The target is UPF0235 protein COU00_02505, a small protein from Candidatus Falkowbacteria. The site lies across several of its β-strands, the adjoining loops and part of a helix.

Target sequence: MLQKFKQQFRQKGEIYLRVKARPNAAATEIKDIMDDETVKIDVAAKPEKGKANAELIKFLAREFAVDKNNIRIIGGAGERVKLIKIKNSNYAKLFQTNVKCQITDVKSISNAKCLN

Starting binder, a 74-residue minibinder: NPPGSLTQSERIMRMFGYVLRRFRRRAAAGRREEVAQLAEELRDLLEVLAEVDPERAELAARRLRRLEAEVAAQ

Predicted structure:
């Protein structure tokens, strides 16, 4: 069901997914992709913000074959409808080894950091 | 973009619209802390949008500023 998203992910090294999560499900699984490309996902975890979000991230990490730290909920973290960014860590490693090692820790430097 | 797929900009904009509707509802209900949290989320979405579609981000930023002004006038 995610083939066109995975294809774009492989081509661009990242993807944004709009996900509608349904907690308290018996199993974590993709139920449908709506016409507006919202991915409906049952989540086998209680609706508590941290538990359902963690299970969702774990599921997507398996689906896209990336580490969980490459997946971020960038909108709707406390909601059923979420925007999730998934980065392809292997894509970055192939071309820009050690780019993150040059990132400074100074918070006052806005967007001057090395970007991934 | 692949045929039949939304652009990344469109996906981000749809989320912005969703959060903006929640902002309006919480503002109408007098939920000040939730309004502040939603405003911060909207600004975060604008930053992400600006990376992929700066013109859309500017239009969306103007829309947010107008709505914030309306809420402040209530």

The binder meets the site with an N-terminal loop and its first two helices. All structures and outcomes here are computed predictions, not measurements. Every mutation is in the binder, and each design is compared with the parent sequence, the best one so far.

The first design is Ser5→Glu + Met15→Arg. Ser5, in the loop, only grazes target Glu37, while Met15, on helix 1, rests against target Val81, Lys82 and Leu83. The pair is predicted to reduce affinity, and the variant has no reliable binding mode. Each mutation may bring like charges together, Glu5 near target Glu37 and Arg15 near target Arg18 and Lys82.

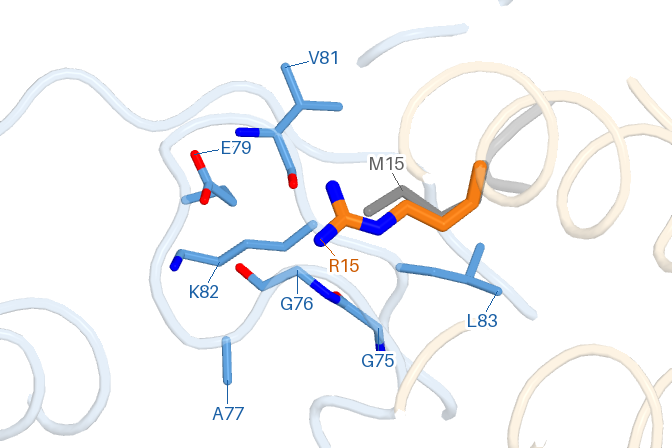
Met15→Arg overlaid on the parent's pose near target Val81, Lys82 and Leu83, with the old side chain gray, the new one orange and target residues blue. In every panel, a dashed line is a polar contact in that particular model; the text counts only contacts that most of the models share.

Next comes Asn1→Met + Arg11→Met + Tyr18→Met + Glu41→His. Asn1 has no steady partner. On helix 1, Arg11 touches target Phe5 and Tyr16, hydrogen-bonds to target Gln8 and forms a salt bridge with target Glu37, while Tyr18 covers target Val81. Glu41, on helix 2, hydrogen-bonds to the backbone of target Gly76. Introducing these mutations is expected to lower binding, and no convincing pose emerges. Lost polar contacts are a plausible cause.

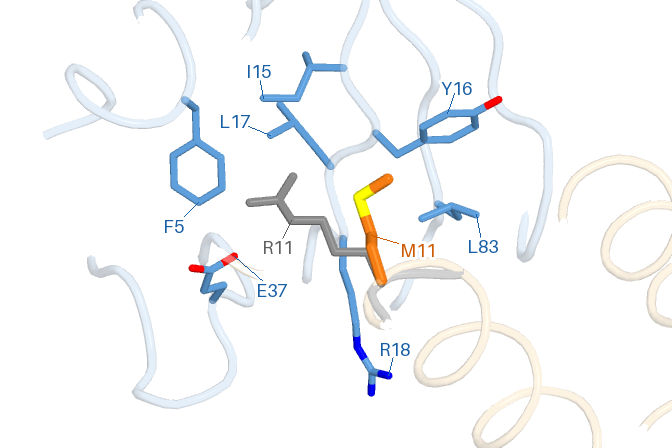
Arg11→Met overlaid on the parent's pose near target Phe5, Tyr16 and Glu37.

Glu41→Leu alters only the residue bonded to target Gly76. Computationally, this binder compares unfavorably with the parent sequence, and its placement is uncertain. Leucine cannot accept a hydrogen bond, so it probably leaves that backbone unsatisfied.

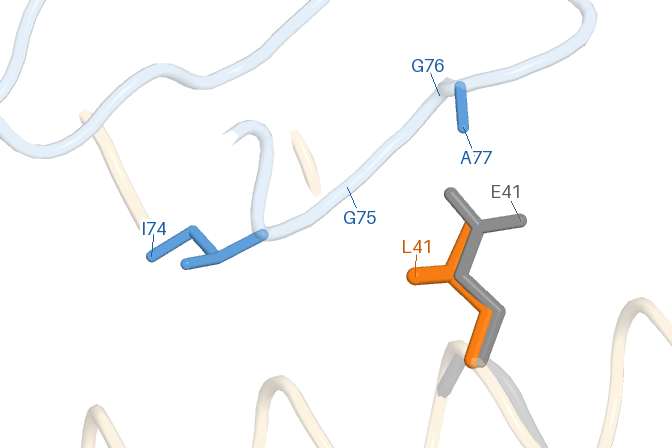
Glu41→Leu overlaid on the parent's pose beside target Gly75 and Gly76.

Gln8→Leu replaces a helix 1 residue that lies against target Ile15 and Tyr16 and hydrogen-bonds to the latter's backbone. The change reduces predicted affinity and leaves no dependable pose. Leucine gives up the hydrogen bond, apparently without enough in return.

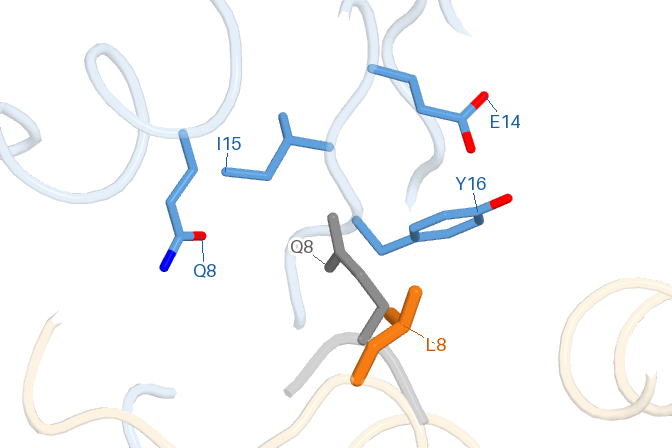
Gln8→Leu near target Glu14, Ile15 and Tyr16.

Leu6→Asn + Gln8→Tyr + Arg11→Lys + Tyr18→Phe changes three helix 1 contacts we have met, plus Leu6, which leans on target Glu37 and shares a backbone hydrogen bond with it. Together they are expected to lower binding. With no trustworthy complex, the loss cannot be traced to any one mutation.

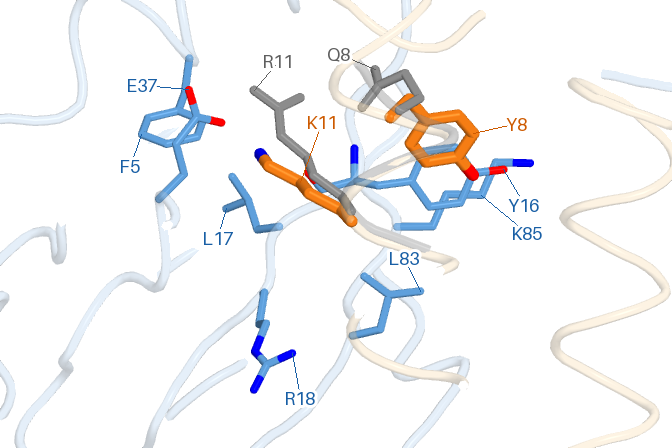
Arg11→Lys and Gln8→Tyr overlaid on the parent's pose near target Phe5, Tyr16 and Glu37.

Leu6→Phe + Met15→Gln alters the contacts with target Glu37 and with target residues 81 to 83. In the model, this binder compares very favorably with the parent sequence and takes its place. Phe6 keeps the backbone bond and also reaches target Asp36. Gln15 still lies against target Lys82 and Leu83, but adds hydrogen bonds to target Arg18 and the backbones of target Gly75 and Val81. An amide, both donor and acceptor, seems well suited here, though the two mutations are not tested separately.

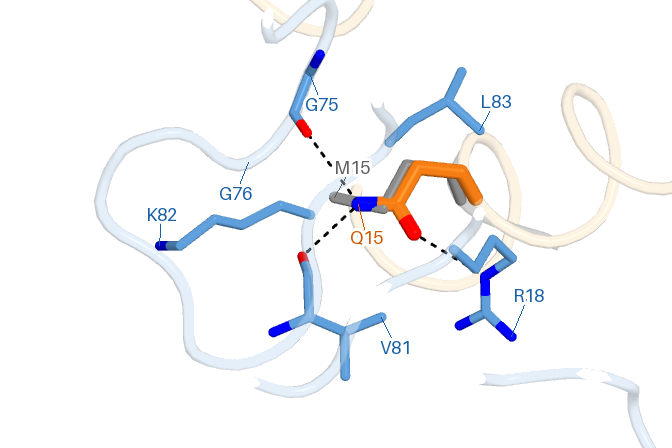
Met15→Gln among target Arg18, Gly75, Val81, Lys82 and Leu83.

In Ile12→Pro + Tyr18→Met, the helix 1 isoleucine sits against target Tyr16 and Leu83, and the tyrosine now spans target Glu79 and Val81. Predicted affinity falls sharply, and the binder finds no settled position. Proline probably distorts the helix, and losing the aromatic ring may add to the cost.

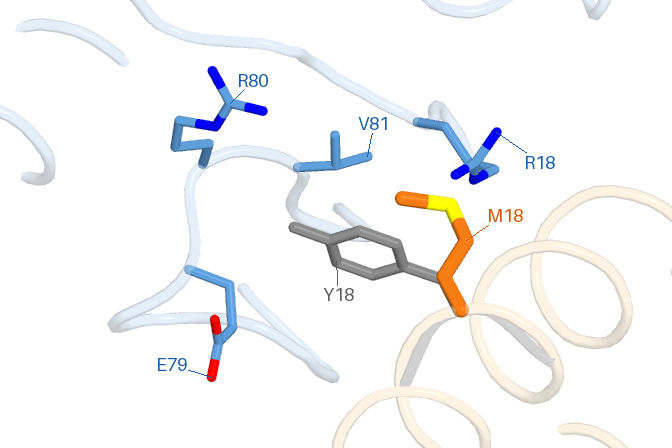
Tyr18→Met overlaid on the parent's pose near target Glu79 and Val81.

Arg11→Lys + Tyr18→Trp swaps the partner of target Phe5, Gln8 and Glu37, along with the ring over target Val81. Introducing the pair is expected to lower binding greatly, with no reliable pose. Lysine may not reproduce arginine's several simultaneous contacts, or tryptophan may be too bulky.

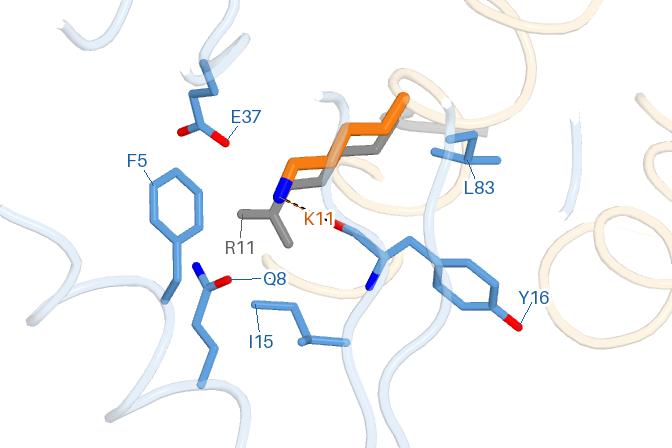
Arg11→Lys near target Phe5, Gln8 and Glu37.

Gln8→Phe replaces an amide that now bonds to the backbones of both target Glu14 and Tyr16. Computationally, this binder performs comparably to the parent sequence, which is retained. The ring loses those bonds but spreads over target Lys12, Glu14, Ile15 and Tyr16. That broad contact presumably compensates in a way the smaller leucine could not.

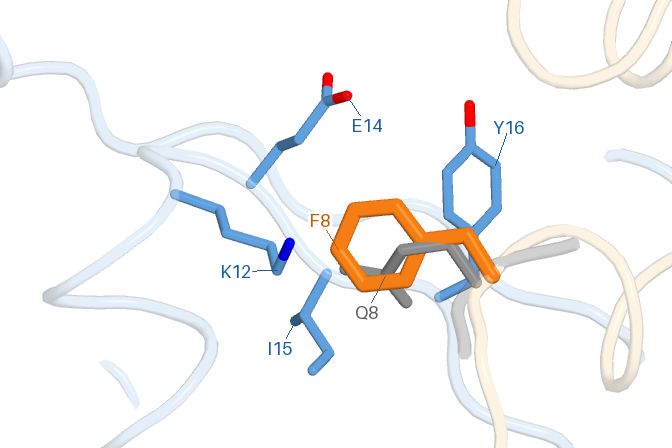
Gln8→Phe against target Lys12, Glu14, Ile15 and Tyr16.

Gln15→Arg changes the residue linking target Arg18, Gly75 and Val81. It is predicted to reduce affinity severely, and the pose becomes uncertain. As in the first design, a long cation probably fits poorly beside target Arg18 and Lys82.

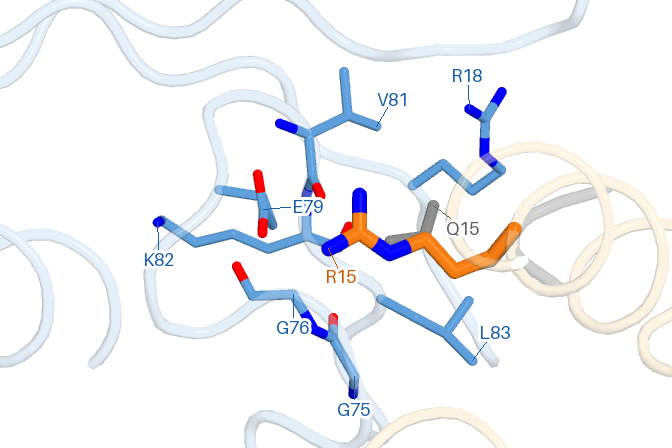
Gln15→Arg overlaid on the parent's pose near target Arg18, Val81 and Lys82.

Phe6→Tyr + Gln15→Ile + Arg22→Thr + Glu41→Pro alters the loop contact with target Asp36 and Glu37, the hydrogen bonds of positions 15 and 41, and the salt bridge from helix 1 to target Glu79. The set is expected to lower binding greatly, and no credible complex forms. Several polar contacts go at once, and proline may also disturb helix 2.

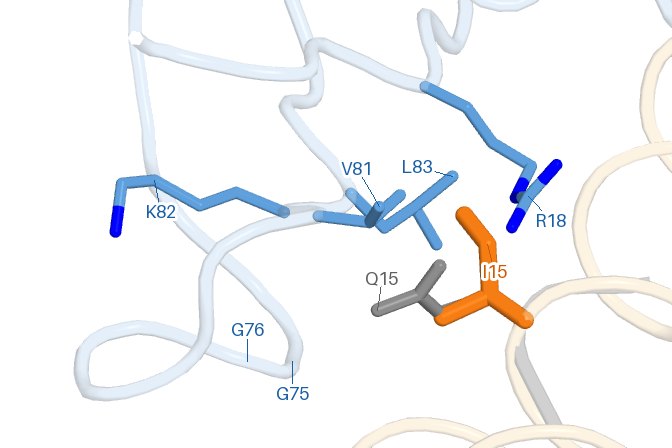
Gln15→Ile overlaid on the parent's pose near target Arg18, Gly75 and Val81.

Phe6→Leu + Gln8→Leu + Arg22→Glu + Asp44→Met revisits three of those contact positions and adds Asp44, which brushes target Ile74 from helix 2. In the model, this binder compares very unfavorably with the parent sequence. Met44 does settle against target Ile74, but Leu6 loses target Asp36, Leu8 makes no backbone bonds, and Glu22 faces the like charge of target Glu79. Binder Arg11 also releases target Phe5 and Gln8. Repulsion and lost hydrogen bonds likely outweigh the new packing.

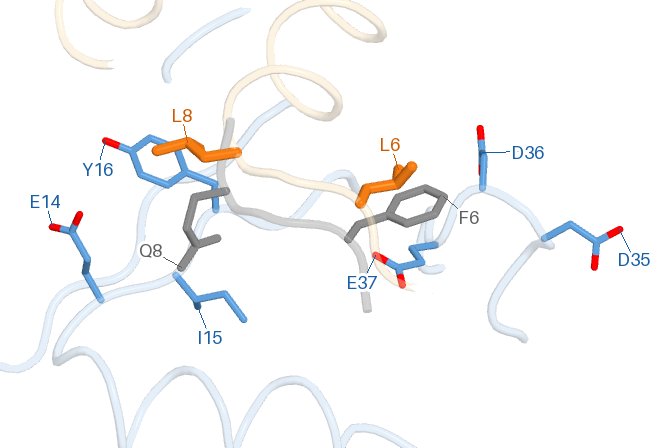
Phe6→Leu and Gln8→Leu near target Ile15, Tyr16, Asp36 and Glu37.

Gln8→Asn shortens the amide bonded to the backbones of target Glu14 and Tyr16. The change enhances predicted affinity, and this becomes the parent sequence. Asn8 keeps the same contacts, while binder Val52 gains target Tyr16 and a few contacts at target Gly75 and Glu79 lapse. The contacts do not clearly explain the gain, though a shorter side chain may have less freedom to lose on binding.

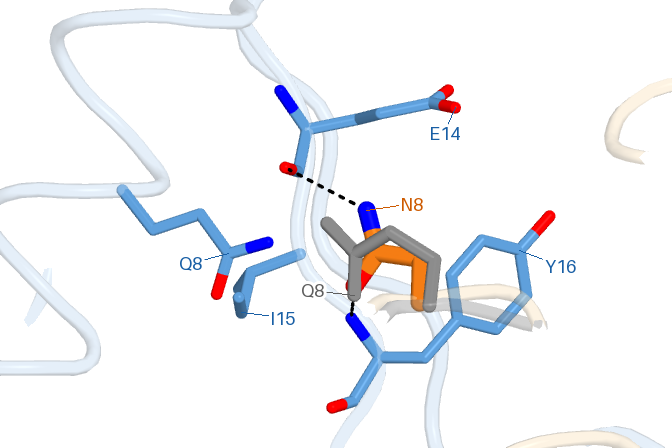
Gln8→Asn beside target Glu14, Ile15 and Tyr16.

Arg26→Tyr changes a helix 1 residue with no steady target partner. It is expected to leave binding about the same and is not carried forward. Tyr26 makes no lasting contact either, which probably explains the indifference.

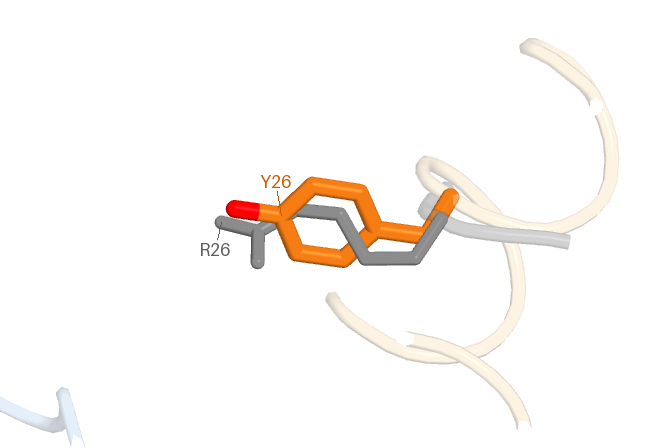
Arg26→Tyr, with no target residue close enough to be drawn.

In Pro3→Thr + Ser5→Tyr + Arg11→Ile + Ile12→Phe, Pro3 is free of the target and Ser5 now shares a backbone hydrogen bond with target Glu37. Arg11 holds its salt bridge, and Ile12 touches target Tyr16 and Leu83. Computationally, this binder compares unfavorably with the parent sequence. Thr3 and Tyr5 only skim the target, and Phe12 keeps the isoleucine's partners. Ile11 touches target Arg18 in place of the arginine's contacts, and binder Asn8 loses its backbone bonds. This end of helix 1 appears to have loosened.

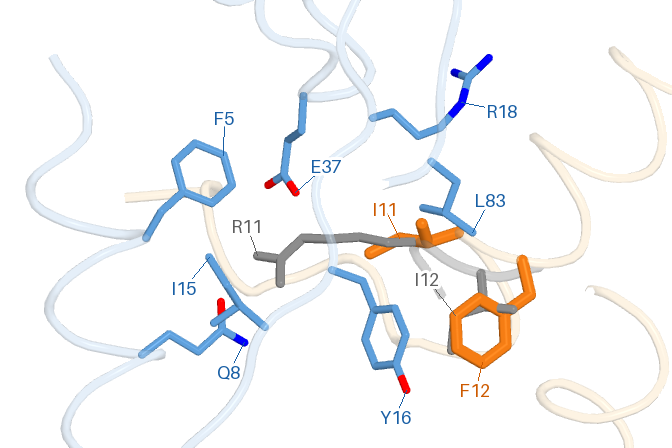
Arg11→Ile and Ile12→Phe near target Tyr16, Arg18, Glu37 and Leu83.

Phe6→Leu + Gly17→Asp + Glu41→Asp + Leu45→Met involves both helices and the loop. Phe6 touches target Asp36 and Glu37, and Gly17, on helix 1, has no partner. Glu41 bonds to target Gly76 but sits near the like charge of target Glu79, and Leu45, on helix 2, only grazes target Ile74 and Leu83. The combination enhances predicted affinity and is kept. Asp41 preserves the hydrogen bond without that close approach, Met45 lies against target Gly75 and Leu83, and binder Gln15 regains its bond to target Gly75. Leu6 still holds target Glu37, and Asp17 makes no steady contact. Less repulsion and fuller packing are plausible reasons, although no mutation is isolated.

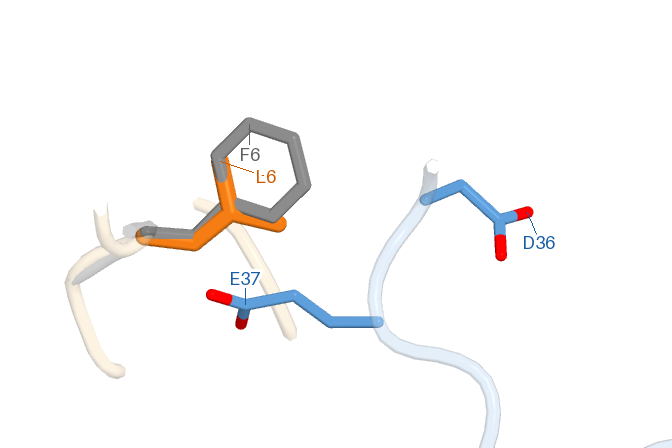
Phe6→Leu beside target Asp36 and Glu37.

That design is the best overall, with a confidently modelled interface and far better predicted binding than the start. It carries Gln8→Asn + Met15→Gln + Gly17→Asp + Glu41→Asp + Leu45→Met, with position 6 back to leucine.

Final binder: NPPGSLTNSERIMRQFDYVLRRFRRRAAAGRREEVAQLAEDLRDMLEVLAEVDPERAELAARRLRRLEAEVAAQ

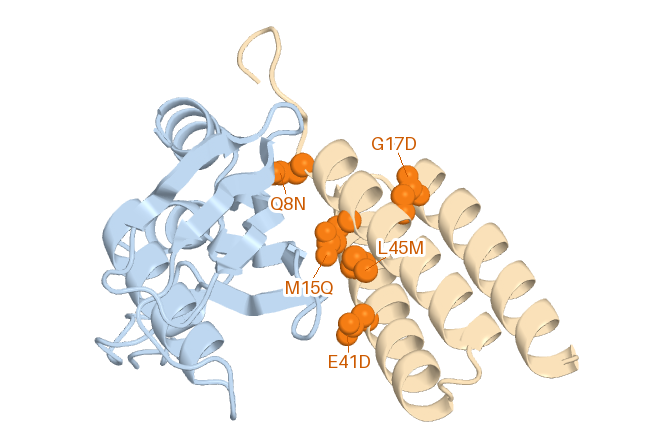
The final complex, with the target pale blue, the binder pale orange and side chains that differ from the start as orange spheres.

The predictions favor a binder that satisfies the target's exposed backbone with compact polar side chains: asparagine at 8 for target Glu14 and Tyr16, glutamine at 15 for target Gly75 and Val81 as well as the Arg18 side chain, and a carboxylate at 41 for target Gly76. Phenylalanine is tolerated at 8, and either leucine or phenylalanine can serve at 6.

Around these, the favored design sets binder Ile12, Tyr18, Met45 and Val48 against the surface formed by target Tyr16, Ile74, Val81 and Leu83. Arginines at 11 and 22 pair with target Glu37 and Glu79, and binder Arg26 also reaches the latter in the final model. Every design replacing Arg11, Ile12, Tyr18 or Arg22 fares worse, though always alongside other mutations. The clearest things to avoid are arginine at 15 and leucine at 8 or 41, each predicted to weaken binding on its own. Helix prolines and an acid at 22 also look unfavorable, on less direct evidence.